A binder for this site on the Immunity protein 35 domain-containing protein from Nocardioides had to cover exposed aromatic and aliphatic side chains while accommodating the acidic groups and polar loop backbone that lay among them. Every structure described here was computed, and each gain, loss or lack of change was likewise an estimate, not a measurement.

Target sequence: MDVDDARRIAEAELARWNRALTPNRLKDPHATSPDADDEVVVTDIETHSRAWILHFASRRWVRTRAFSDQLVGTCPLVVEKETGSLHKYGSGEYAEFSMWLDETTQ

Starting minibinder, 78 residues: SLQKAIRELLRKIALVVKELRDADPNYSKDAVVERADKLIAPQPADVRSELSKDYLSAAIDMMMAPSSAPSYVRFGDQ

Predicted starting complex, target first:
């Protein structure tokens, strides 16, 4: 598989996350739909020997590049080159991501 | 690059979190911060500036959180 395939896999997963967004009623108590700027998109792809590492950020950060618009606690999405297997890590699983990366990519 | 250096530091800090948690499930954030400061101190000024105290604190909170679901927050919303 190639990087375009890995991007499509990651974008499909991010689309699932984006469809699960809810209106931010703390910011706007009358909100009835999710803010499009809260959607996350692929922003950078690292090529490793056995995997693609796909970083993501909010549309807001892509537009503004402001430090305050950064996401915190994100682990990138991982796609294995041989299998196309997607690995997802929550922020509390960052060490597991680091260990997997060290074992699998050189 | 600056981004690559930041990513590598965050990965090292996450391993510190695991090390401390494995040794003592009642580990403190202060212990994590102390270790993280030692990893950051020798870094170039642009790396140290980008990894601000407030950002680092928020990132460590997320690393210490339970691993039950993918999560992230916007930095400015904390």
């Amino acid at each position: 598989m190639d990087v375009d395939d890995a991007r499509r896999i990651a974008e499909a997963e991010l689309a699932r996350w984006n469809r699960a967004l809810t209106p931010n009623r703390l910011k706007d108590p009358h909100a009835t739909s999710p803010d499009a700027d809260d959607e996350v998109v692929v922003t950078d792809i690292e090529t490793h020997s056995r995997a693609w590492i796909l970083h993501f950020a909010s549309r807001r950060w892509v537009r503004t590049r402001a430090f305050s618009d950064q996401l915190v606690g994100t682990c990138p999405l991982v796609v294995e080159k041989e299998t196309g297997s997607l690995h997802k890590y929550g922020s509390g699983e960052y060490a597991e991501f680091s260990m997997w990366l060290d074992e699998t990519t050189q | 690059s600056l981004q690559k250096a930041i990513r590598e530091l965050l990965r090292k800090i996450a391993l510190v979190v695991k090390e401390l948690r494995d040794a003592d499930p009642n580990y403190s954030k202060d212990a994590v911060v102390e270790r993280a400061d030692k990893l950051i101190a020798p870094q170039p000024a642009d790396v140290r500036s980008e990894l601000s105290k407030d950002y680092l604190s928020a990132a460590i909170d997320m690393m210490m959180a339970p691993s039950s679901a993918p999560s992230y927050v916007r930095f400015g919303d904390q």

At the start, binder helix 1 lay against the target helix bearing Y94 and formed salt bridges with target D44 and E46. Helix 3 and the loop after it met the target segment from F67 to T74. Each round made one or more swaps in the reference, the best design up to that point.

Round 1 made the swap L51E in helix 3, where the leucine had no stable contact with the target. The modelled interaction became much stronger, and this design became the reference. The glutamate rested against target F67, and binder L2, Q3 and L10 gained contacts with target F67, W61 and Y94, respectively, although binder R7 lost its salt bridge to target E46. Glutamate may have offered its methylene groups to the ring while keeping its charge in water, helping helix 1 to settle differently.

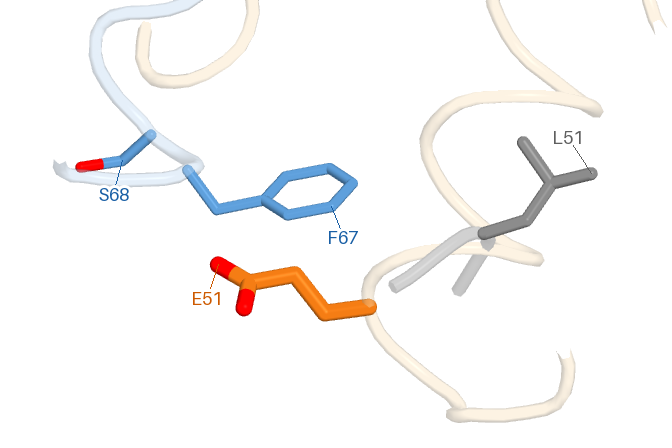
L51E beside target F67 and S68, with the old binder laid onto the new pose, the old side chain gray, the new one orange and target residues blue. The close-ups each come from a single predicted structure, whose polar contacts are dashed; the text counts only contacts that most of the models share.

Round 2 tested F75V in the binder loop, where the phenylalanine lay against target F67 and shared a backbone hydrogen bond with target Q70. The modelled interaction weakened, and the swap was dropped. Valine only grazed the target, and the backbone bonds to target Q70 and from binder G76 to target S68 were lost. A short, branched side chain probably could not hold this stretch in place.

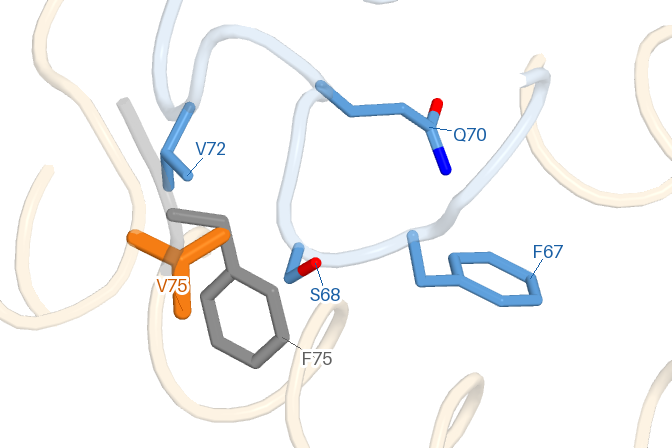
F75V with target F67, S68, Q70 and V72.

In round 3, F75Y added a hydroxyl to the same ring that contacted target F67. The result was a weaker modelled interaction, so phenylalanine stayed. Tyrosine kept both the F67 contact and the Q70 backbone bond and also reached target S68 and V72. These contacts did not explain the loss, though partly burying a hydroxyl may have carried a cost.

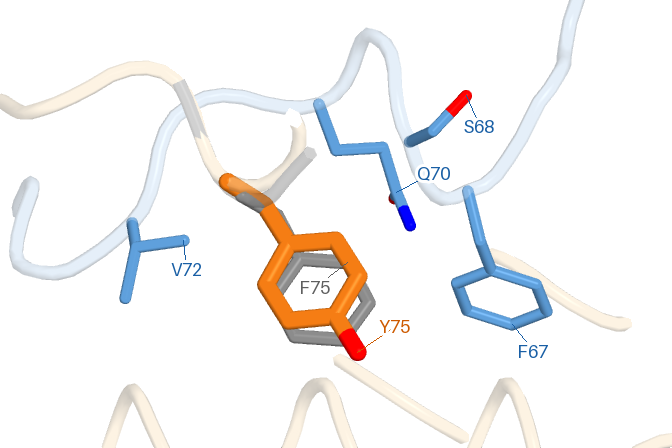
F75Y with target F67, S68, Q70 and V72.

Round 4 shortened the binder glutamate lying against target F67 through E51D. The modelled interaction was weaker, and glutamate was retained. Aspartate still touched F67, but with one methylene fewer it probably presented less nonpolar surface and brought its charge nearer the ring.

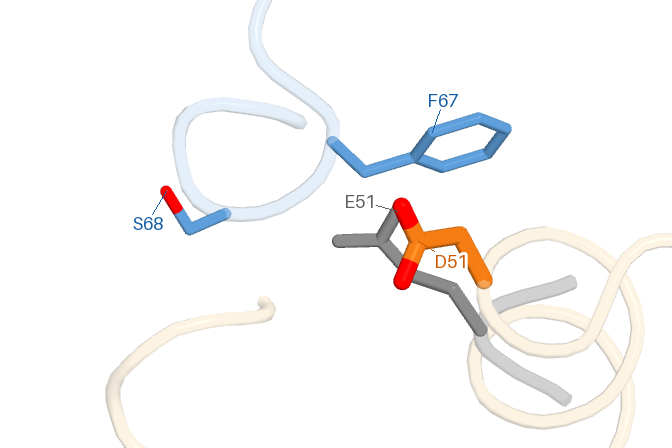
E51D beside target F67 and S68.

Round 5 combined A14V in helix 1 with V73M in the loop. The alanine had touched target Y94 and A95, and the valine had paired its backbone with target V72. Together the swaps made the modelled interaction much weaker, and neither was kept. Both new residues preserved those contacts, but binder L10 left target Y94, and binder R74 lost a salt bridge to target D69. Extra bulk at position 14 may have lifted helix 1, although the two effects could not be separated.

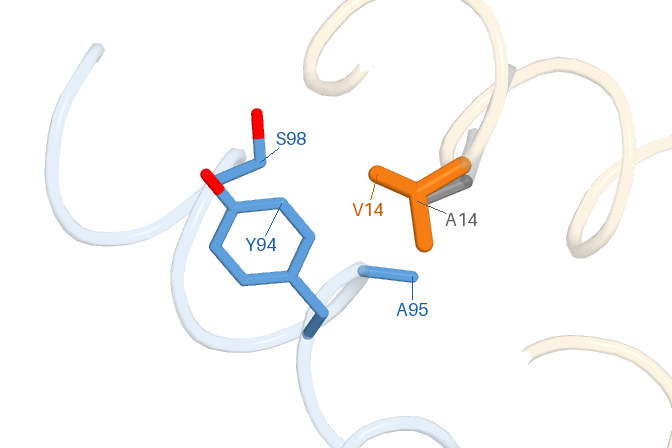
A14V with target Y94, A95 and S98.

Round 6 paired I6L in helix 1 with M62E in helix 3. The isoleucine had contacted target F67, while the methionine had covered target V72 and G73 and made a backbone hydrogen bond to target S91. The modelled interaction weakened, leaving the reference unchanged. Packing persisted at both positions, but the S91 bond disappeared. A carboxylate may have been poorly suited to the surface around V72, though the leucine could also have contributed.

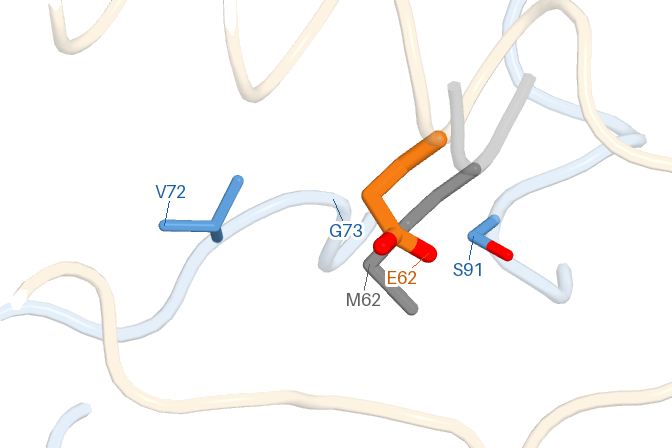
M62E with target V72, G73 and S91.

Round 7 introduced S67V at a binder loop position that had only brushed target G92. The modelled interaction grew stronger, and the swap was carried forward with E51. The valine formed a backbone hydrogen bond with G92, and binder R74 and F75 gained contact with target S68. Because the new bond involved only main-chain atoms, the branched side chain probably acted by favoring a suitable loop shape.

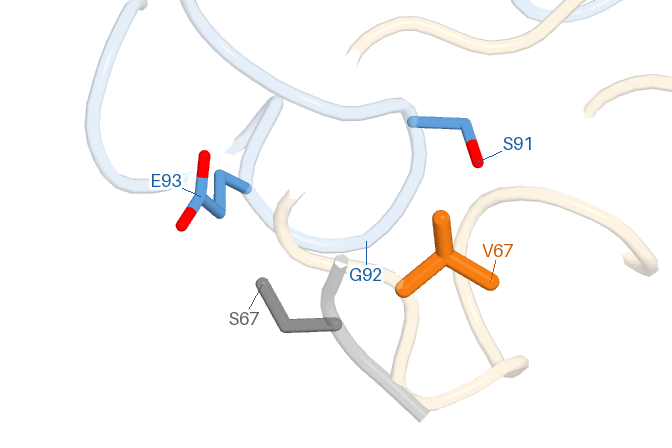
S67V with target S91, G92 and E93.

Round 8 made two swaps in helix 3, Y55L and A58G. The tyrosine had contacted target F67, L71 and V72 and hydrogen-bonded to the L71 backbone, and the alanine had touched V72. A much weaker modelled interaction followed, and both were discarded. The binder shifted on the target, with leucine meeting target F67 and Q70 and glycine scarcely reaching V72. The pair probably removed too much support from this patch, including a hydrogen bond that a leucine side chain cannot make.

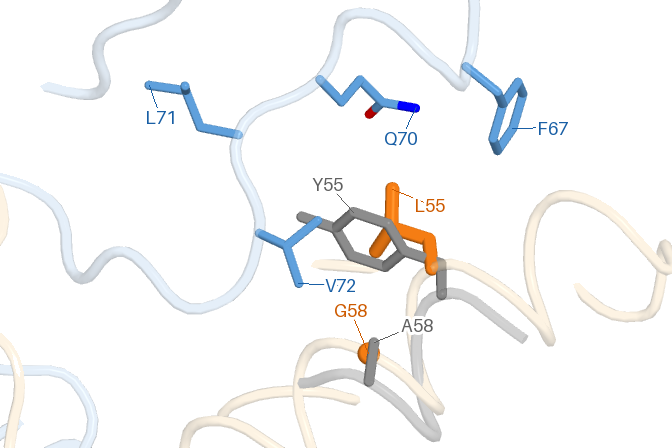
Y55L and A58G with target F67, Q70, L71 and V72.

Round 9 joined K18V in helix 1 to Y72V in the loop. The lysine had lain against target A95 and M99, and the tyrosine had sat among target W17, V40, F56, L71 and T74. The modelled interaction weakened greatly, and the reference stood. Of those partners, position 18 kept only A95, and position 72 only W17 and L71. An underfilled pocket was a plausible cause, but neither swap was tested alone.

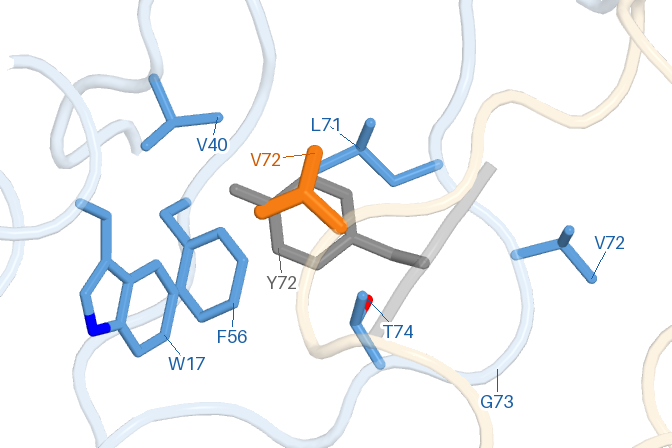
Binder swap Y72V with target residues including W17, V40, F56, L71 and T74.

In round 10, F75Q replaced the binder ring that now touched target F67, S68 and V72. This left the modelled interaction much weaker and was not adopted. Glutamine retained only the V72 contact and lost the backbone bond to target Q70, suggesting that a flexible polar chain could not anchor the loop as the phenyl ring had.

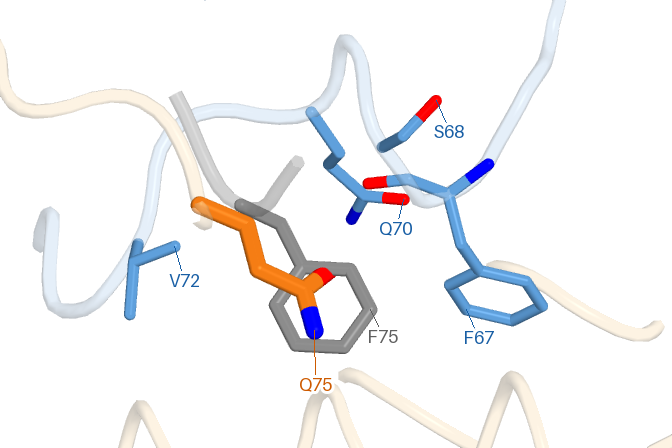
F75Q with target F67, S68, Q70 and V72.

Round 11 applied E51Y to the binder glutamate resting on target F67. The modelled interaction became much weaker, so glutamate remained. Tyrosine found no lasting partner, and binder Q3 and I6 lost their contacts with target W61 and F67. Like the original leucine, the ring seemed unable to support the arrangement that seated the start of helix 1.

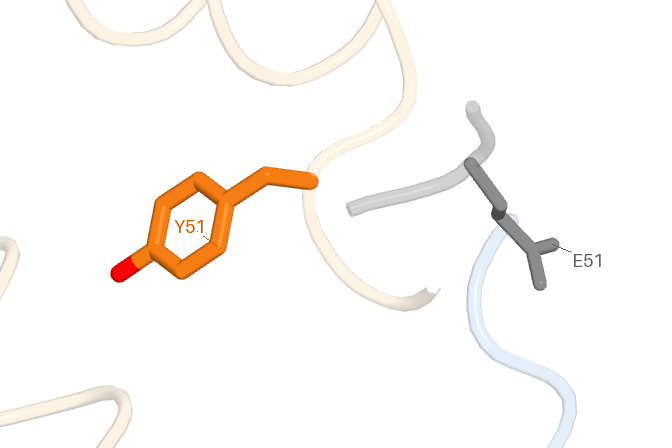
E51Y with the old binder laid onto the new pose and no target residue near enough to draw.

Round 12 combined M63L in helix 3, where methionine touched target Y94, with V73H at the loop residue whose backbone paired with target V72. The pair weakened the modelled interaction and was set aside. Leucine still met Y94, and histidine kept the backbone bond while adding packing against V72. Binder L10 lost contact with Y94, which might have reflected poorer packing there, but the responsible swap was unclear.

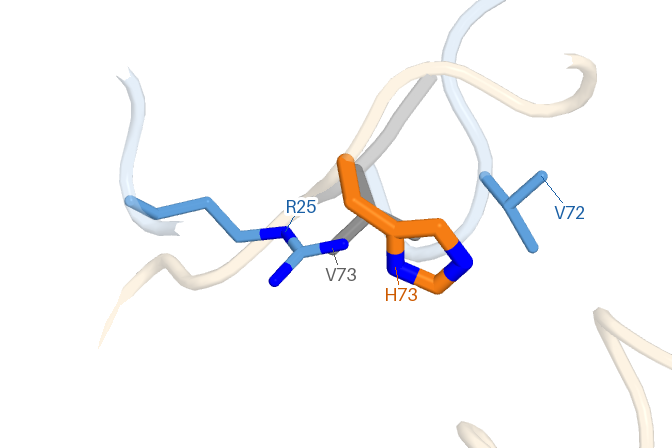
V73H with target R25 and V72.

Round 13 revisited the binder glutamate next to target F67 with E51I. The modelled interaction was far weaker, and the swap was rejected. Isoleucine made no persistent target contact, binder I6 left F67, and binder R11 lost its bonds to target S98 and D102. As with leucine and tyrosine, a bulky hydrophobic group apparently fitted less well than a slender chain with a polar tip.

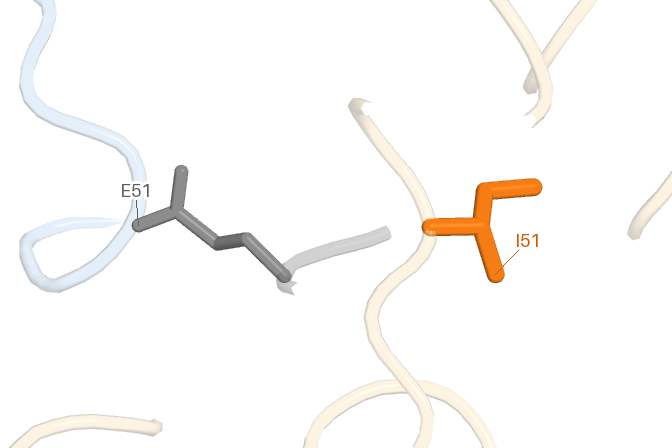
E51I with the old binder laid onto the new pose and no target residue near enough to draw.

Round 14 brought together E51Q and M62Y in helix 3. The glutamate had contacted target F67, and the methionine target V72, G73 and S91. The modelled interaction strengthened, and both swaps entered the reference. Each new residue kept those packing partners. Position 62 lost its backbone bond to S91, but binder A69 and S71 gained hydrogen bonds to that residue, and binder R11 moved its salt bridge from target D102 to E46. Glutamine preserved the length of glutamate, and tyrosine may have helped organize the loop, although neither could be credited alone.

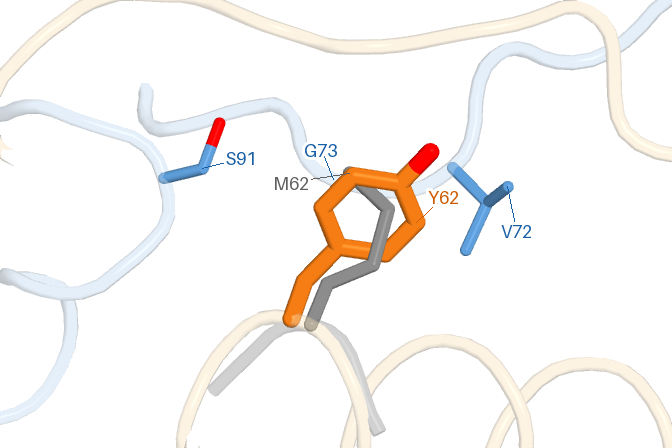
M62Y with target V72, G73 and S91.

Round 15 tried F75Y in this new reference, where the phenylalanine still touched target F67 and bonded to the backbone of target Q70. The modelled interaction came out much weaker, and phenylalanine was kept. Tyrosine held both contacts and added target V72, but binder V67, A69 and S71 lost their backbone bonds to target G92 and S91. The hydroxyl may have disturbed the loop well beyond its own position.

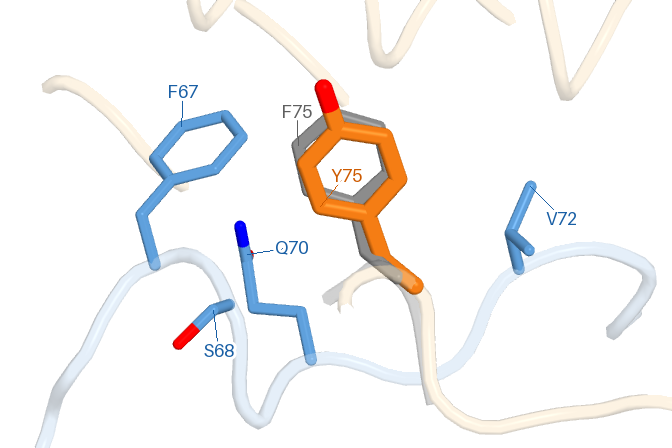
F75Y with target F67, S68, Q70 and V72.

Round 16 tested R7Y in helix 1, where arginine formed a salt bridge with target D44 and a hydrogen bond with target H55. The modelled interaction was essentially unchanged, and the reference was retained. Tyrosine lay against target H55, P76 and F97, so new nonpolar packing may have roughly offset the lost polar bonds.

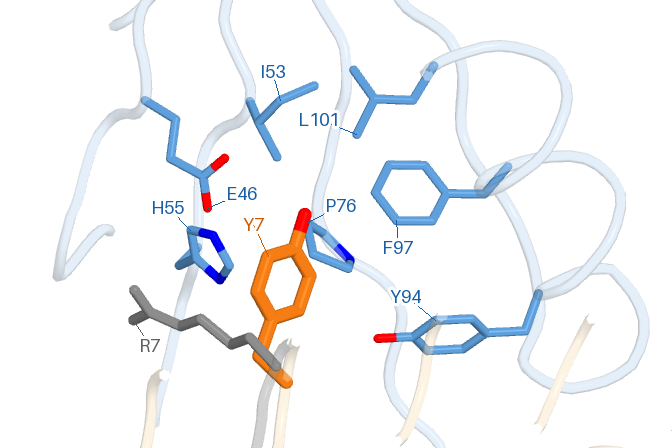
R7Y with target residues including E46, H55, P76 and F97.

The best design overall came from round 14. It carried L51Q, M62Y and S67V relative to the start, and its modelled interaction was much stronger, with a confidently predicted interface.

Final sequence: SLQKAIRELLRKIALVVKELRDADPNYSKDAVVERADKLIAPQPADVRSEQSKDYLSAAIDYMMAPVSAPSYVRFGDQ

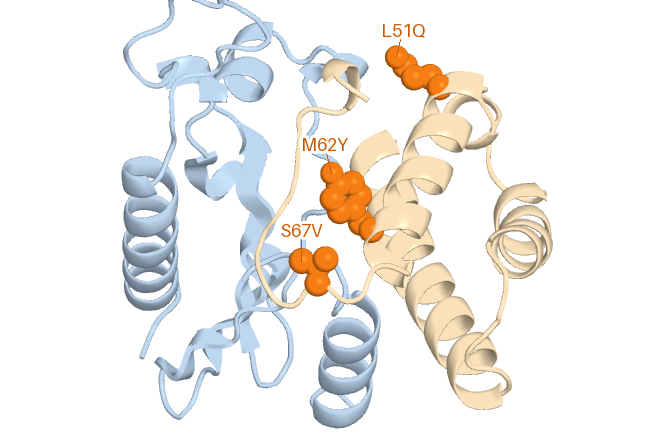
The final complex, with the target pale blue, the binder pale orange and the side chains that differ from the start as orange spheres.

Taken together, the predictions favored a binder that surrounded target F67, using L2, I6, Q51, Y55 and F75. Binder position 51 did best with a long, slender, polar-tipped side chain, either glutamate or, alongside Y62, glutamine. Aspartate, leucine, isoleucine and tyrosine all fared less well. Position 75 called for a plain phenyl ring, with valine, glutamine and even tyrosine each lowering predicted binding.

Around target L71 and V72, the favored design kept binder Y55 with A58, placed an uncharged, bulky residue at position 62, and filled the pocket by target W17 and F56 with binder Y72. The evidence for these choices came from paired swaps, as did that for keeping binder A14, K18, M63 and V73. Valine at binder position 67 was favored in its own right, within a loop that hydrogen-bonded to the target backbone at Q70, V72, S91 and G92. On helix 1, arginines met target D44 and E46, although position 7 also tolerated tyrosine. The changes that the predictions chiefly argued against were shrinking the aromatic anchors, placing hydrophobic bulk at position 51 and adding a polar group at position 75.